Mutations in a nanobody designed against dihydroneopterin aldolase

An arginine projects from a helix of the target, a dihydroneopterin aldolase from unclassified Nitrosomonadales, flanked by polar and acidic residues and close to a nonpolar patch. The binder is a 121-residue nanobody, numbered sequentially rather than by an antibody scheme. All structures and outcomes come from computation, and none has been measured.

Target sequence: MSNYIFLHGLQIKTKIGVPDFEREHYQNLHIDIDIELKKHSPFDSDDIDETLDYAQIEKIIVTIGDNHSYKLLESLGEEIVSTIKRQFAIKAIELKIAKNKILPSTDFVGVILKR

Starting nanobody: DVQLQESGGGSVQAGGSLTLSCTASGLIVSRNQMGWYRQAPGKERELIATITSGRLAFYKDSVQGRFIITRDNTGDNTKSTVTLQMNRLKPEDTAVYYCNTLDIRTREQTWGQGTRVTVSS

Backbone model:
């Protein structure tokens, strides 16, 4: 049985999109992230399992959102996932990035990355 | 093919400083994170610092505030130099330090040959 941490409903402002006009202004993105933690080892203290601080995860996501030149949501997602997986000992990650009100009949459109 | 050239290692007294350098060529700069790992004798290789193509840095807690990673992207998106300034060195920092690139799309990594750093008490 694995433990998870998650951040749901994280909103970031970023410039993203394939057409140039989409990148002229900031857009709100809605981010949900679930992180599967590695199993507790027999030599870990309870503090080692808590080294993955969801405030650090939030900071990484917000900071990358402010400092990228990607056009595609999937590319932004790959940078976020790659950074988190390199920085922390985690088993798996599911990242959802969504745009609001892009299509007339749909509330959200976006990508889900499972890594 | 990505090629990595590392330099800057050596021996230093505790409290001293060293600067490591790594030049990567043959990569797509905008698609590659770079970073430094280290491996102390008898221990597993550990990540100590990474830097995005946009020069956003992330550090392991044990080196935060002492080490500074920087990145200079030159040429036409094909060459990048990463530098690790290591300050207030401790004997525990003694290790072989490896430069690394990660292509965020393919997840392929390229490793340097390793640079030895020795910190004497």
């Amino acid at each position: 049985m694995s433990n998870y941490i998650f951040l749901h409903g994280l909103q970031i402002k970023t410039k993203i999109g394939v057409p140039d006009f989409e990148r002229e202004h900031y857009q709100n993105l809605h981010i949900d992230i679930d992180i599967e933690l590695k199993k507790h080892s027999p030599f870990d203290s309870d503090d080692i399992d808590e080294t993955l601080d969801y405030a650090q995860i939030e900071k990484i996501i917000v900071t990358i959102g402010d400092n990228h030149s990607y056009k595609l949501l999937e590319s932004l997602g790959e940078e976020i996932v790659s950074t988190i997986k390199r920085q922390f000992a985690i088993k798996a990650i599911e990242l959802k990035i969504a745009k609001n009100k892009i299509l007339p009949s749909t509330d959200f459109v976006g990508v889900i990355l499972k890594r | 093919d990505v090629q990595l050239q590392e330099s800057g290692g050596g021996s230093v007294q505790a409290g001293g400083s060293l600067t490591l350098s790594c030049t990567a060529s043959g990569l797509i700069v905008s698609r590659n994170q770079m970073g430094w790992y280290r491996q102390a004798p008898g221990k597993e290789r550990e990540l100590i610092a990474t830097i995005t193509s946009g020069r956003l840095a992330f550090y392991k807690d044990s080196v935060q505030g002492r080490f500074i990673i920087t990145r200079d992207n030159t040429g036409d998106n094909t060459k990048s130099t990463v530098t690790l300034q290591m300050n207030r060195l401790k004997p525990e920092d003694t290790a072989v330090y490896y430069c690394n690139t990660l292509d965020i799309r393919t997840r392929e990594q390229t490793w340097g040959q390793g640079t030895r750093v020795t910190v004497s008490s």

At the start, that arginine, Arg86, forms hydrogen bonds with the binder's Gln33 and Asn100 and touches its Leu47 and Leu102. In the binder's CDR2, Leu56 and Phe58 cover the patch around target Ile64. In CDR3, Ile104 and Arg107 meet target Glu79 and Glu78, respectively. Each design derives from the incumbent, the best design so far, and is compared with it.

The first design combines T52I, F58E, I104L and R107W, and computed binding goes down sharply. The model cannot place it reliably, so only the former contacts are known. Binder Phe58 lay against target Ile60, Ile64 and Thr83, a plausibly poor setting for glutamate, and tryptophan cannot keep Arg107's salt bridge to target Glu78. No single mutation can be blamed.

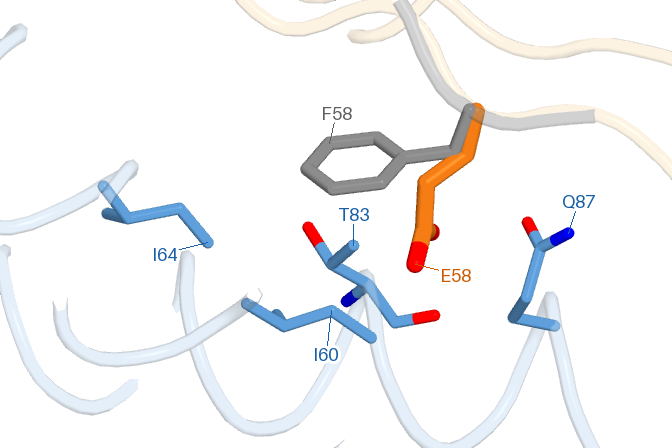
F58E overlaid on the earlier pose near target Ile60, Ile64 and Thr83, with the old side chain gray, the new one orange and target residues blue. In every panel, a dashed line is a polar contact in that particular model; the text counts only contacts that most of the models share.

Together, L56V, N100R and L102G are expected to hurt greatly, and no dependable pose emerges. Binder Asn100 and Leu102 both engaged target Arg86, so an arginine at 100 may repel it while glycine removes a supporting surface. Valine also shortens the binder's reach toward target Thr63 and Ile64.

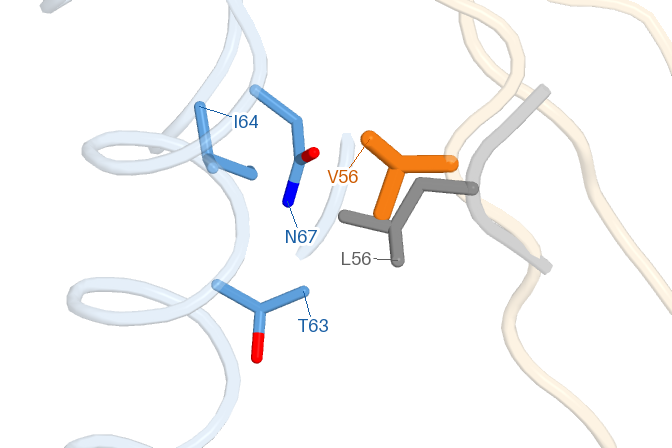
L56V beside target Thr63, Ile64 and Asn67.

F58H alone is predicted to be very harmful. Its pose is uncertain, but the mutation is isolated. Histidine keeps an aromatic ring while making it smaller and more polar, which suggests that target Ile60 and Ile64 need a nonpolar partner.

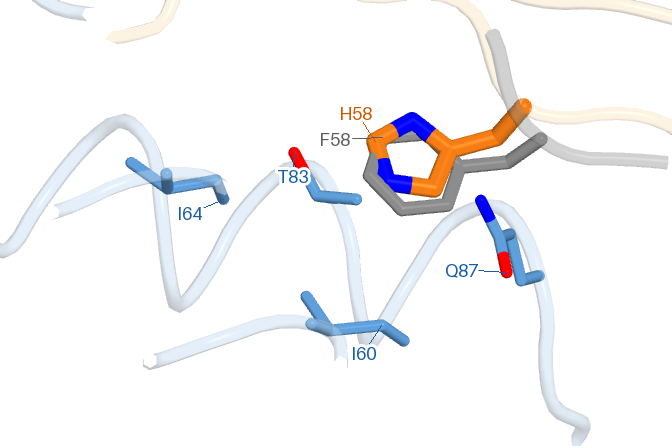
F58H beside target Ile60, Ile64, Thr83 and Gln87.

S30G, in CDR1, is predicted to be harmless but brings no gain. Serine and glycine both merely graze target Tyr70, so the hydroxyl appears to contribute little. The starting design remains the incumbent.

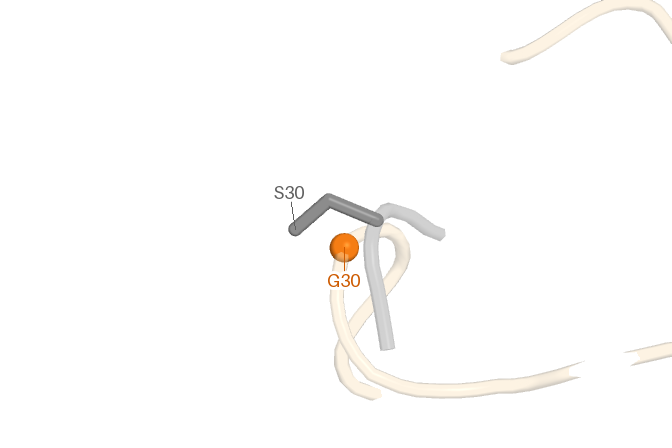
S30G, with no target residue near enough to be drawn.

A design with Q33Y, F58H, Y59N and R107Y is far less likely to bind, by the model, and has no settled pose. It repeats F58H, which may suffice to explain the loss. It also replaces Gln33, hydrogen bonded to target Glu79, Thr83 and Arg86, with a bulky ring, and forfeits the Glu78 salt bridge.

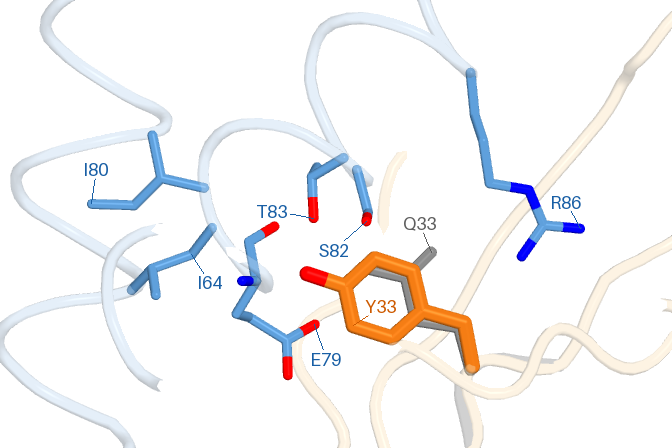
Q33Y overlaid on the earlier pose near target Glu79, Thr83 and Arg86.

Q33S, F58I, I104N and R107D are jointly expected to reduce affinity. Without a trustworthy pose, the causes are conjectural. Aspartate would face a like charge at target Glu78, serine may be too short for Gln33's hydrogen bonds, and the replacements at 58 and 104 offer less nonpolar surface.

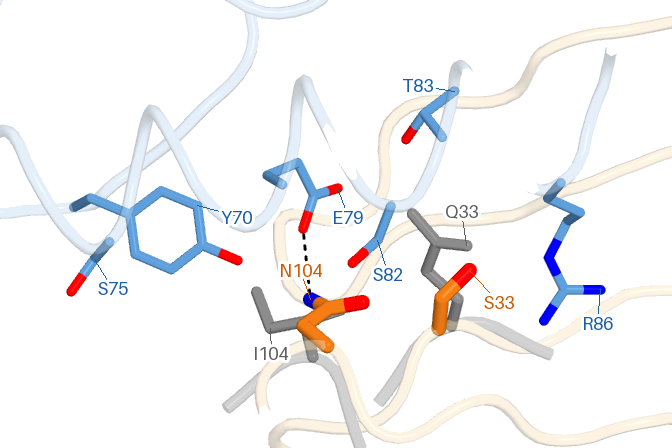
I104N and Q33S near target Tyr70, Glu79, Thr83 and Arg86.

With S30T, Q33L and G54H, computed binding goes up, and this design becomes the incumbent. Binder Gly54 had no stable contact, whereas His54 rests against target His68 and Tyr70 and forms hydrogen bonds with Glu79 and with Ser69, including its backbone. Leu33 trades glutamine's hydrogen bonds for contact with target Ser82, binder Thr50 gains a hydrogen bond to Arg86, and Thr30 still only brushes Tyr70. The histidine's reach into the target loop is a plausible source of the gain, although it is not tested separately.

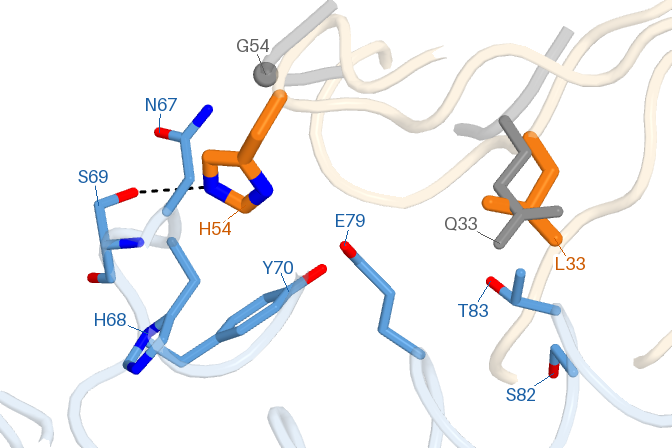
Q33L and G54H near target His68, Ser69, Tyr70, Glu79 and Ser82.

G35R, in CDR1, is expected to hurt severely and leaves the pose unresolved. Binder Gly35 sits just within reach of target Arg86, so arginine could introduce both crowding and charge repulsion.

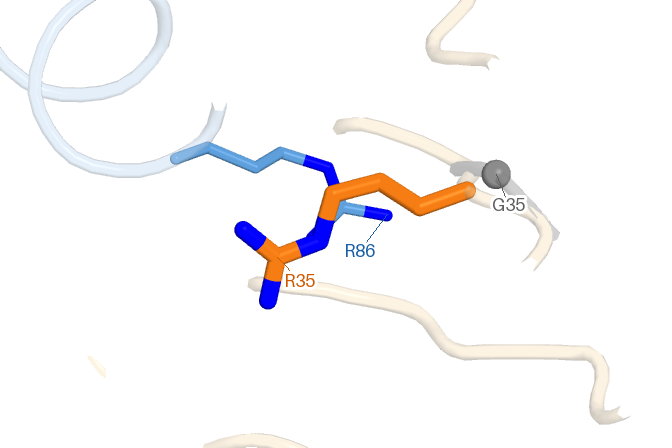
G35R overlaid on the earlier pose near target Arg86.

The combination of S53F, L56G, N100L and R107I is predicted to be strongly harmful. The model finds no convincing placement. The mutations remove the side chain lying against target Thr63, Ile64 and Asn67, the hydrogen bond from binder Asn100 to Arg86, and the Glu78 salt bridge, while adding bulk near target Tyr70. Their shares cannot be separated.

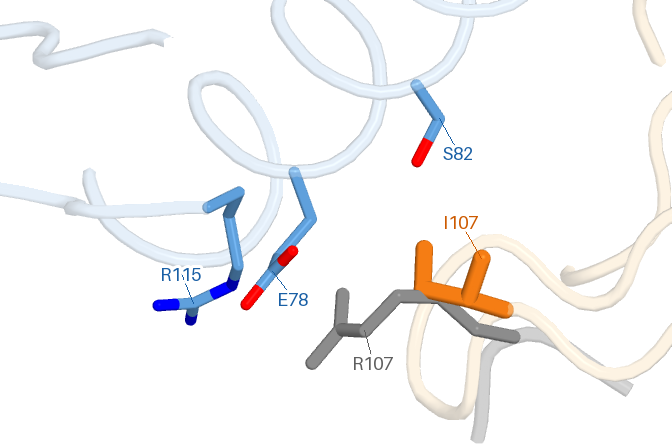
R107I overlaid on the earlier pose near target Glu78, Ser82 and Arg115.

Computed binding also falls steeply with S53V, F58P, I104R and R107F, again without a reliable pose. Proline removes the ring that touched target Ile60, Thr63 and Thr83 and may distort the binder's backbone. Arginine at 104 might seem suited to target Glu78 and Glu79, but any benefit is undetectable in this combination.

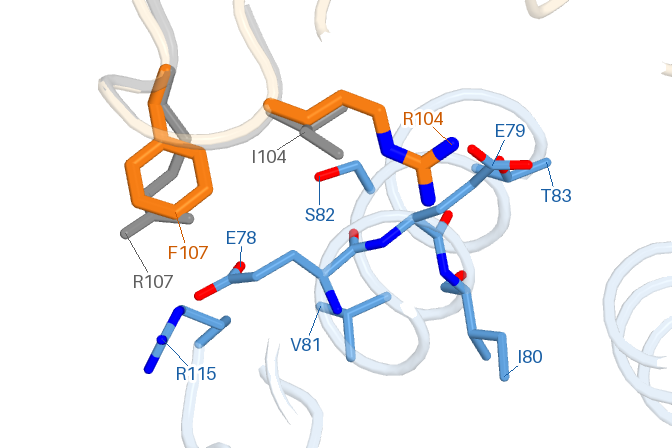
I104R and R107F overlaid on the earlier pose near target Glu78, Glu79, Ser82 and Arg115.

H54Y, R107W and Q109Y make the nanobody much less likely to bind, by the model, and its position becomes uncertain. Tyrosine is longer than histidine and may be unable to reproduce its hydrogen bonds to target Ser69 and Glu79. The other mutations put large rings near target Glu78 and Arg86 and could also contribute.

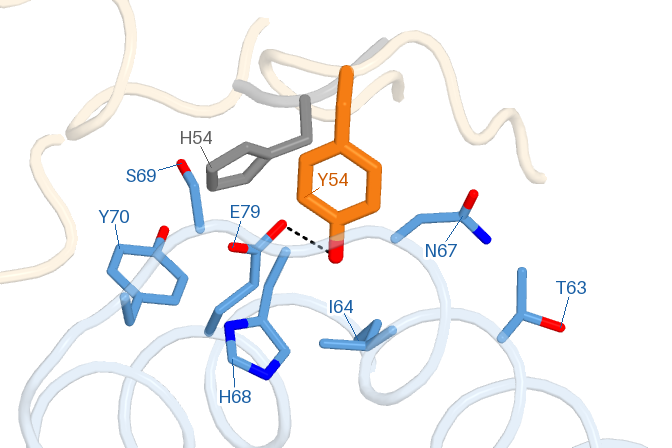
H54Y near target His68, Ser69, Tyr70 and Glu79.

G35D is expected to reduce affinity substantially and yields no credible pose. Aspartate could in principle pair with target Arg86, yet it fares poorly, as arginine did. Since opposite charges both lose, the likelier explanation is that this position lacks room or cannot bury a charge.

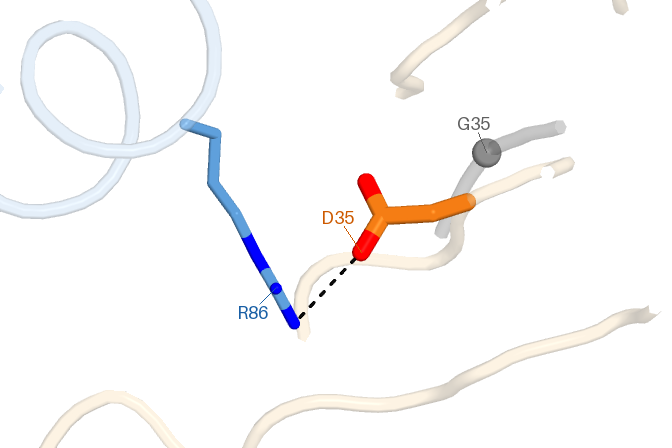
G35D beside target Arg86.

L56F is expected to hurt. The ring retains leucine's contacts with target Thr63 and Asn67 but loses Ile64, and a new hydrogen bond from binder Arg105 to target Ser75 does not compensate. Additional nonpolar bulk seems a poor fit here.

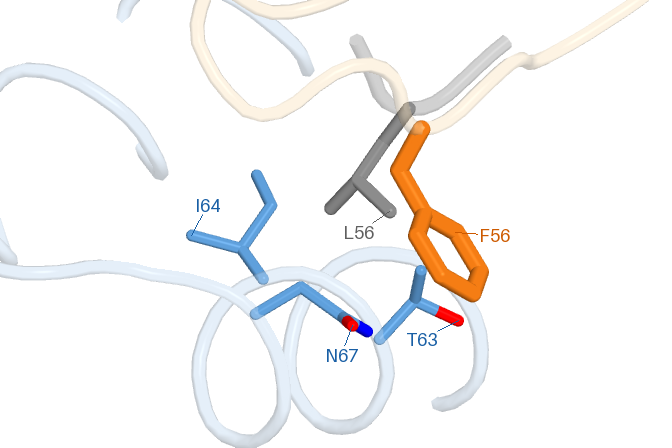
L56F beside target Thr63, Ile64 and Asn67.

R107K leaves computed binding essentially unchanged and is not adopted. Lysine keeps the salt bridge to target Glu78 and adds a hydrogen bond to Ser82, but remains near the like charge of target Arg115. The two basic side chains appear interchangeable.

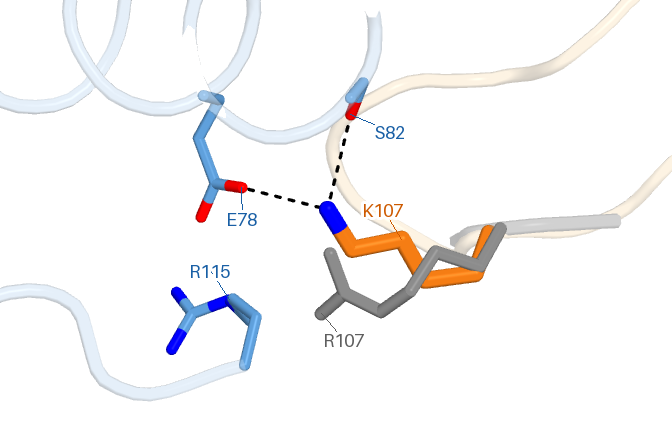
R107K beside target Glu78, Ser82 and Arg115.

G35N, F58Y and Y59W together are predicted to be highly harmful, with no well-defined pose. Even a neutral residue at 35 may be too large beside target Arg86. However, Tyr58 also brings a hydroxyl toward the patch around target Ile60, and Trp59 enlarges a residue that only skimmed target Gln87, so the cause is ambiguous.

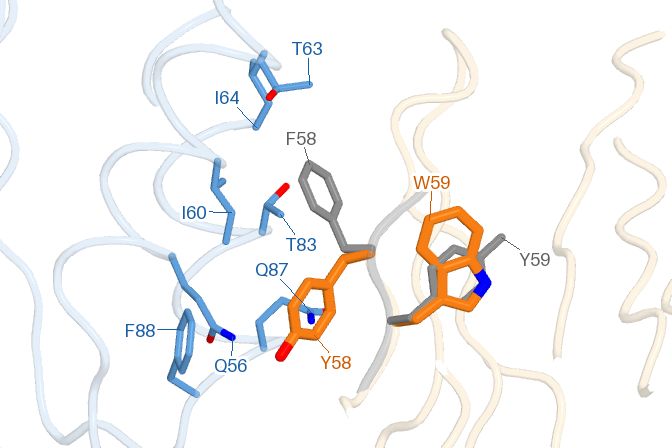
F58Y and Y59W overlaid on the earlier pose near target Ile60, Ile64, Thr83 and Gln87.

L56H is expected to enhance affinity and gives a new incumbent. Histidine preserves leucine's contacts with target Thr63, Ile64 and Asn67 and adds hydrogen bonds to the backbone of Thr63 and Asn67. The contrast with phenylalanine suggests that this site, where a target helix gives way to a loop, rewards polar groups able to reach the backbone.

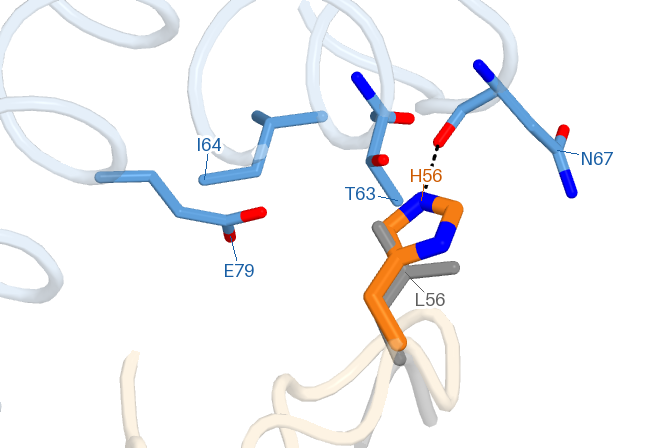
L56H beside target Thr63, Ile64 and Asn67.

H56N is predicted to help further and is carried forward. Asparagine gives up the Ile64 contact and the hydrogen bond to the Thr63 backbone, but bonds to both the backbone and side chain of target Asn67. Binder His54 now touches Asn67 and bonds to it through its own backbone, while Phe58 regains target Ile64. The smaller amide may let its neighbors settle closer.

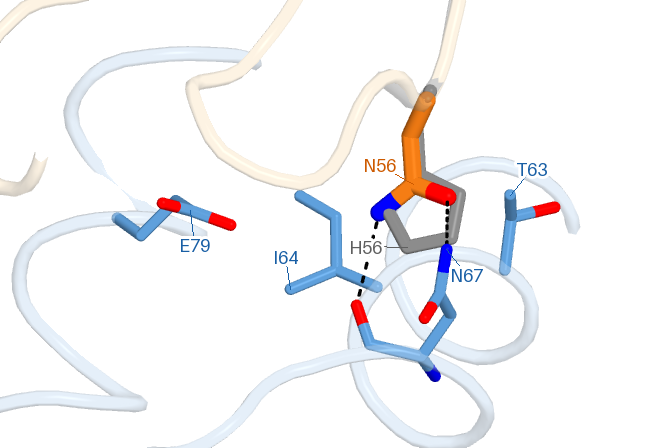
H56N beside target Thr63, Ile64 and Asn67.

With L33Q, N56G and I104V, computed binding goes down markedly. Binder Gln33 recovers its hydrogen bonds to target Glu79, Thr83 and Arg86, but Gly56 loses Asn67 and scarcely reaches Thr63, and Val104 loses Glu78. The hydrogen bonds from binder Thr50 to Arg86, His54 to Asn67 and Arg105 to Ser75 also disappear. Losing the network around Asn67 is a likely contributor, though the mutations are not separated.

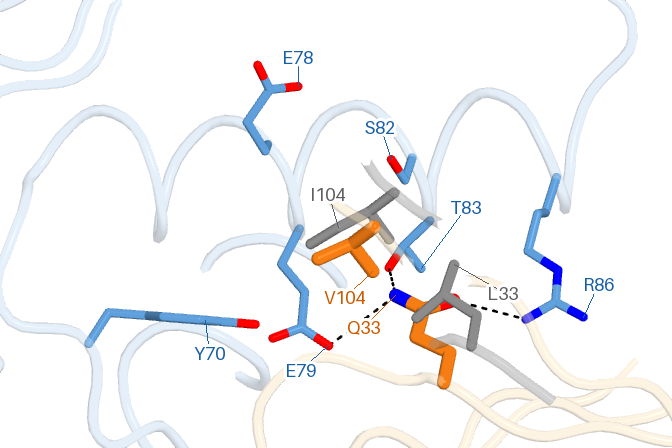
L33Q and I104V near target Glu78, Glu79, Ser82, Thr83 and Arg86.

R55G, D103H, I104L and R107Q are together expected to enhance affinity, and all are retained. Binder positions 55 and 103 make no lasting target contact before or after. Leu104 keeps target Glu79 but releases Glu78 and Ser82, and binder Arg105 loses its bond to Ser75. Gln107 exchanges the Glu78 salt bridge for a hydrogen bond to Ser82 and no longer places a positive charge near target Arg115. Relief of that repulsion may help, but the contacts do not fully explain the gain.

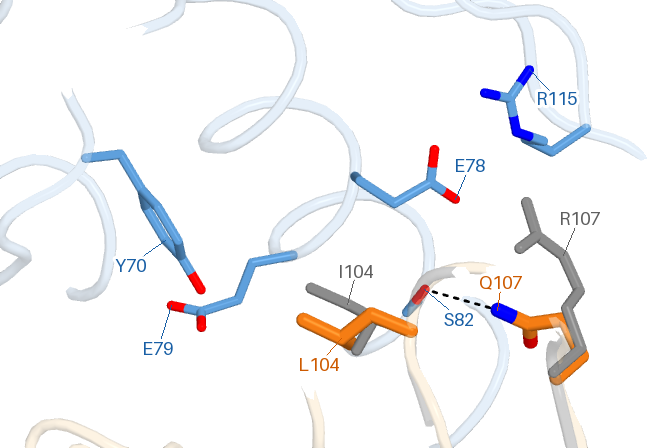
I104L and R107Q near target Glu78, Glu79, Ser82 and Arg115.

This design is the best overall, with a confidently modelled interface and predicted binding far above that of the start. It carries S30T, Q33L, G54H, R55G, L56N, D103H, I104L and R107Q.

Final nanobody: DVQLQESGGGSVQAGGSLTLSCTASGLIVTRNLMGWYRQAPGKERELIATITSHGNAFYKDSVQGRFIITRDNTGDNTKSTVTLQMNRLKPEDTAVYYCNTLHLRTQEQTWGQGTRVTVSS

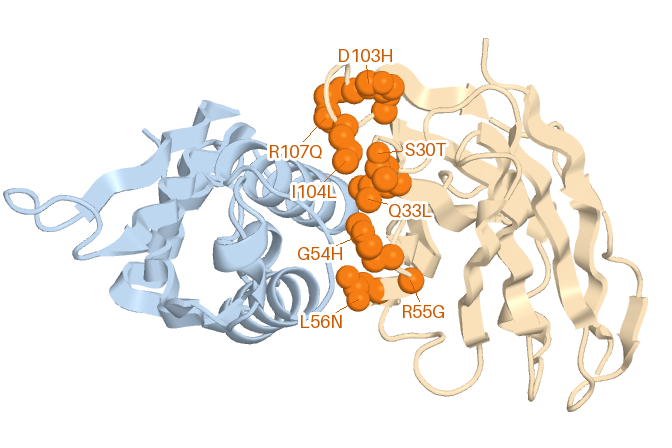
The final complex, with the target pale blue, the binder pale orange and side chains that differ from the start as orange spheres.

The predictions favor a binder whose CDR2 pairs a nonpolar anchor with polar contacts to the adjoining target loop. Phenylalanine at binder position 58 covers target Ile60, Thr63, Ile64 and Thr83. A compact hydrogen-bonding residue at 56, preferably asparagine, engages target Asn67, and histidine at 54 lies along the loop from Asn67 to Tyr70. These preferences are best established at 56 and 58, where single mutations test them.

Around target Arg86, the favored design places neutral hydrogen-bonding residues, Thr50 and Asn100, beside Leu47, and keeps glycine at 35. Leucines at 33 and 104 lie against the target helix bearing Glu79, Ser82 and Thr83. Glutamine at 107 bonds to Ser82, so a salt bridge to Glu78 appears dispensable, although these three choices were adopted only alongside other mutations. The predictions most clearly disfavor a charged side chain at 35, a polar ring such as histidine at 58 and a large nonpolar ring at 56.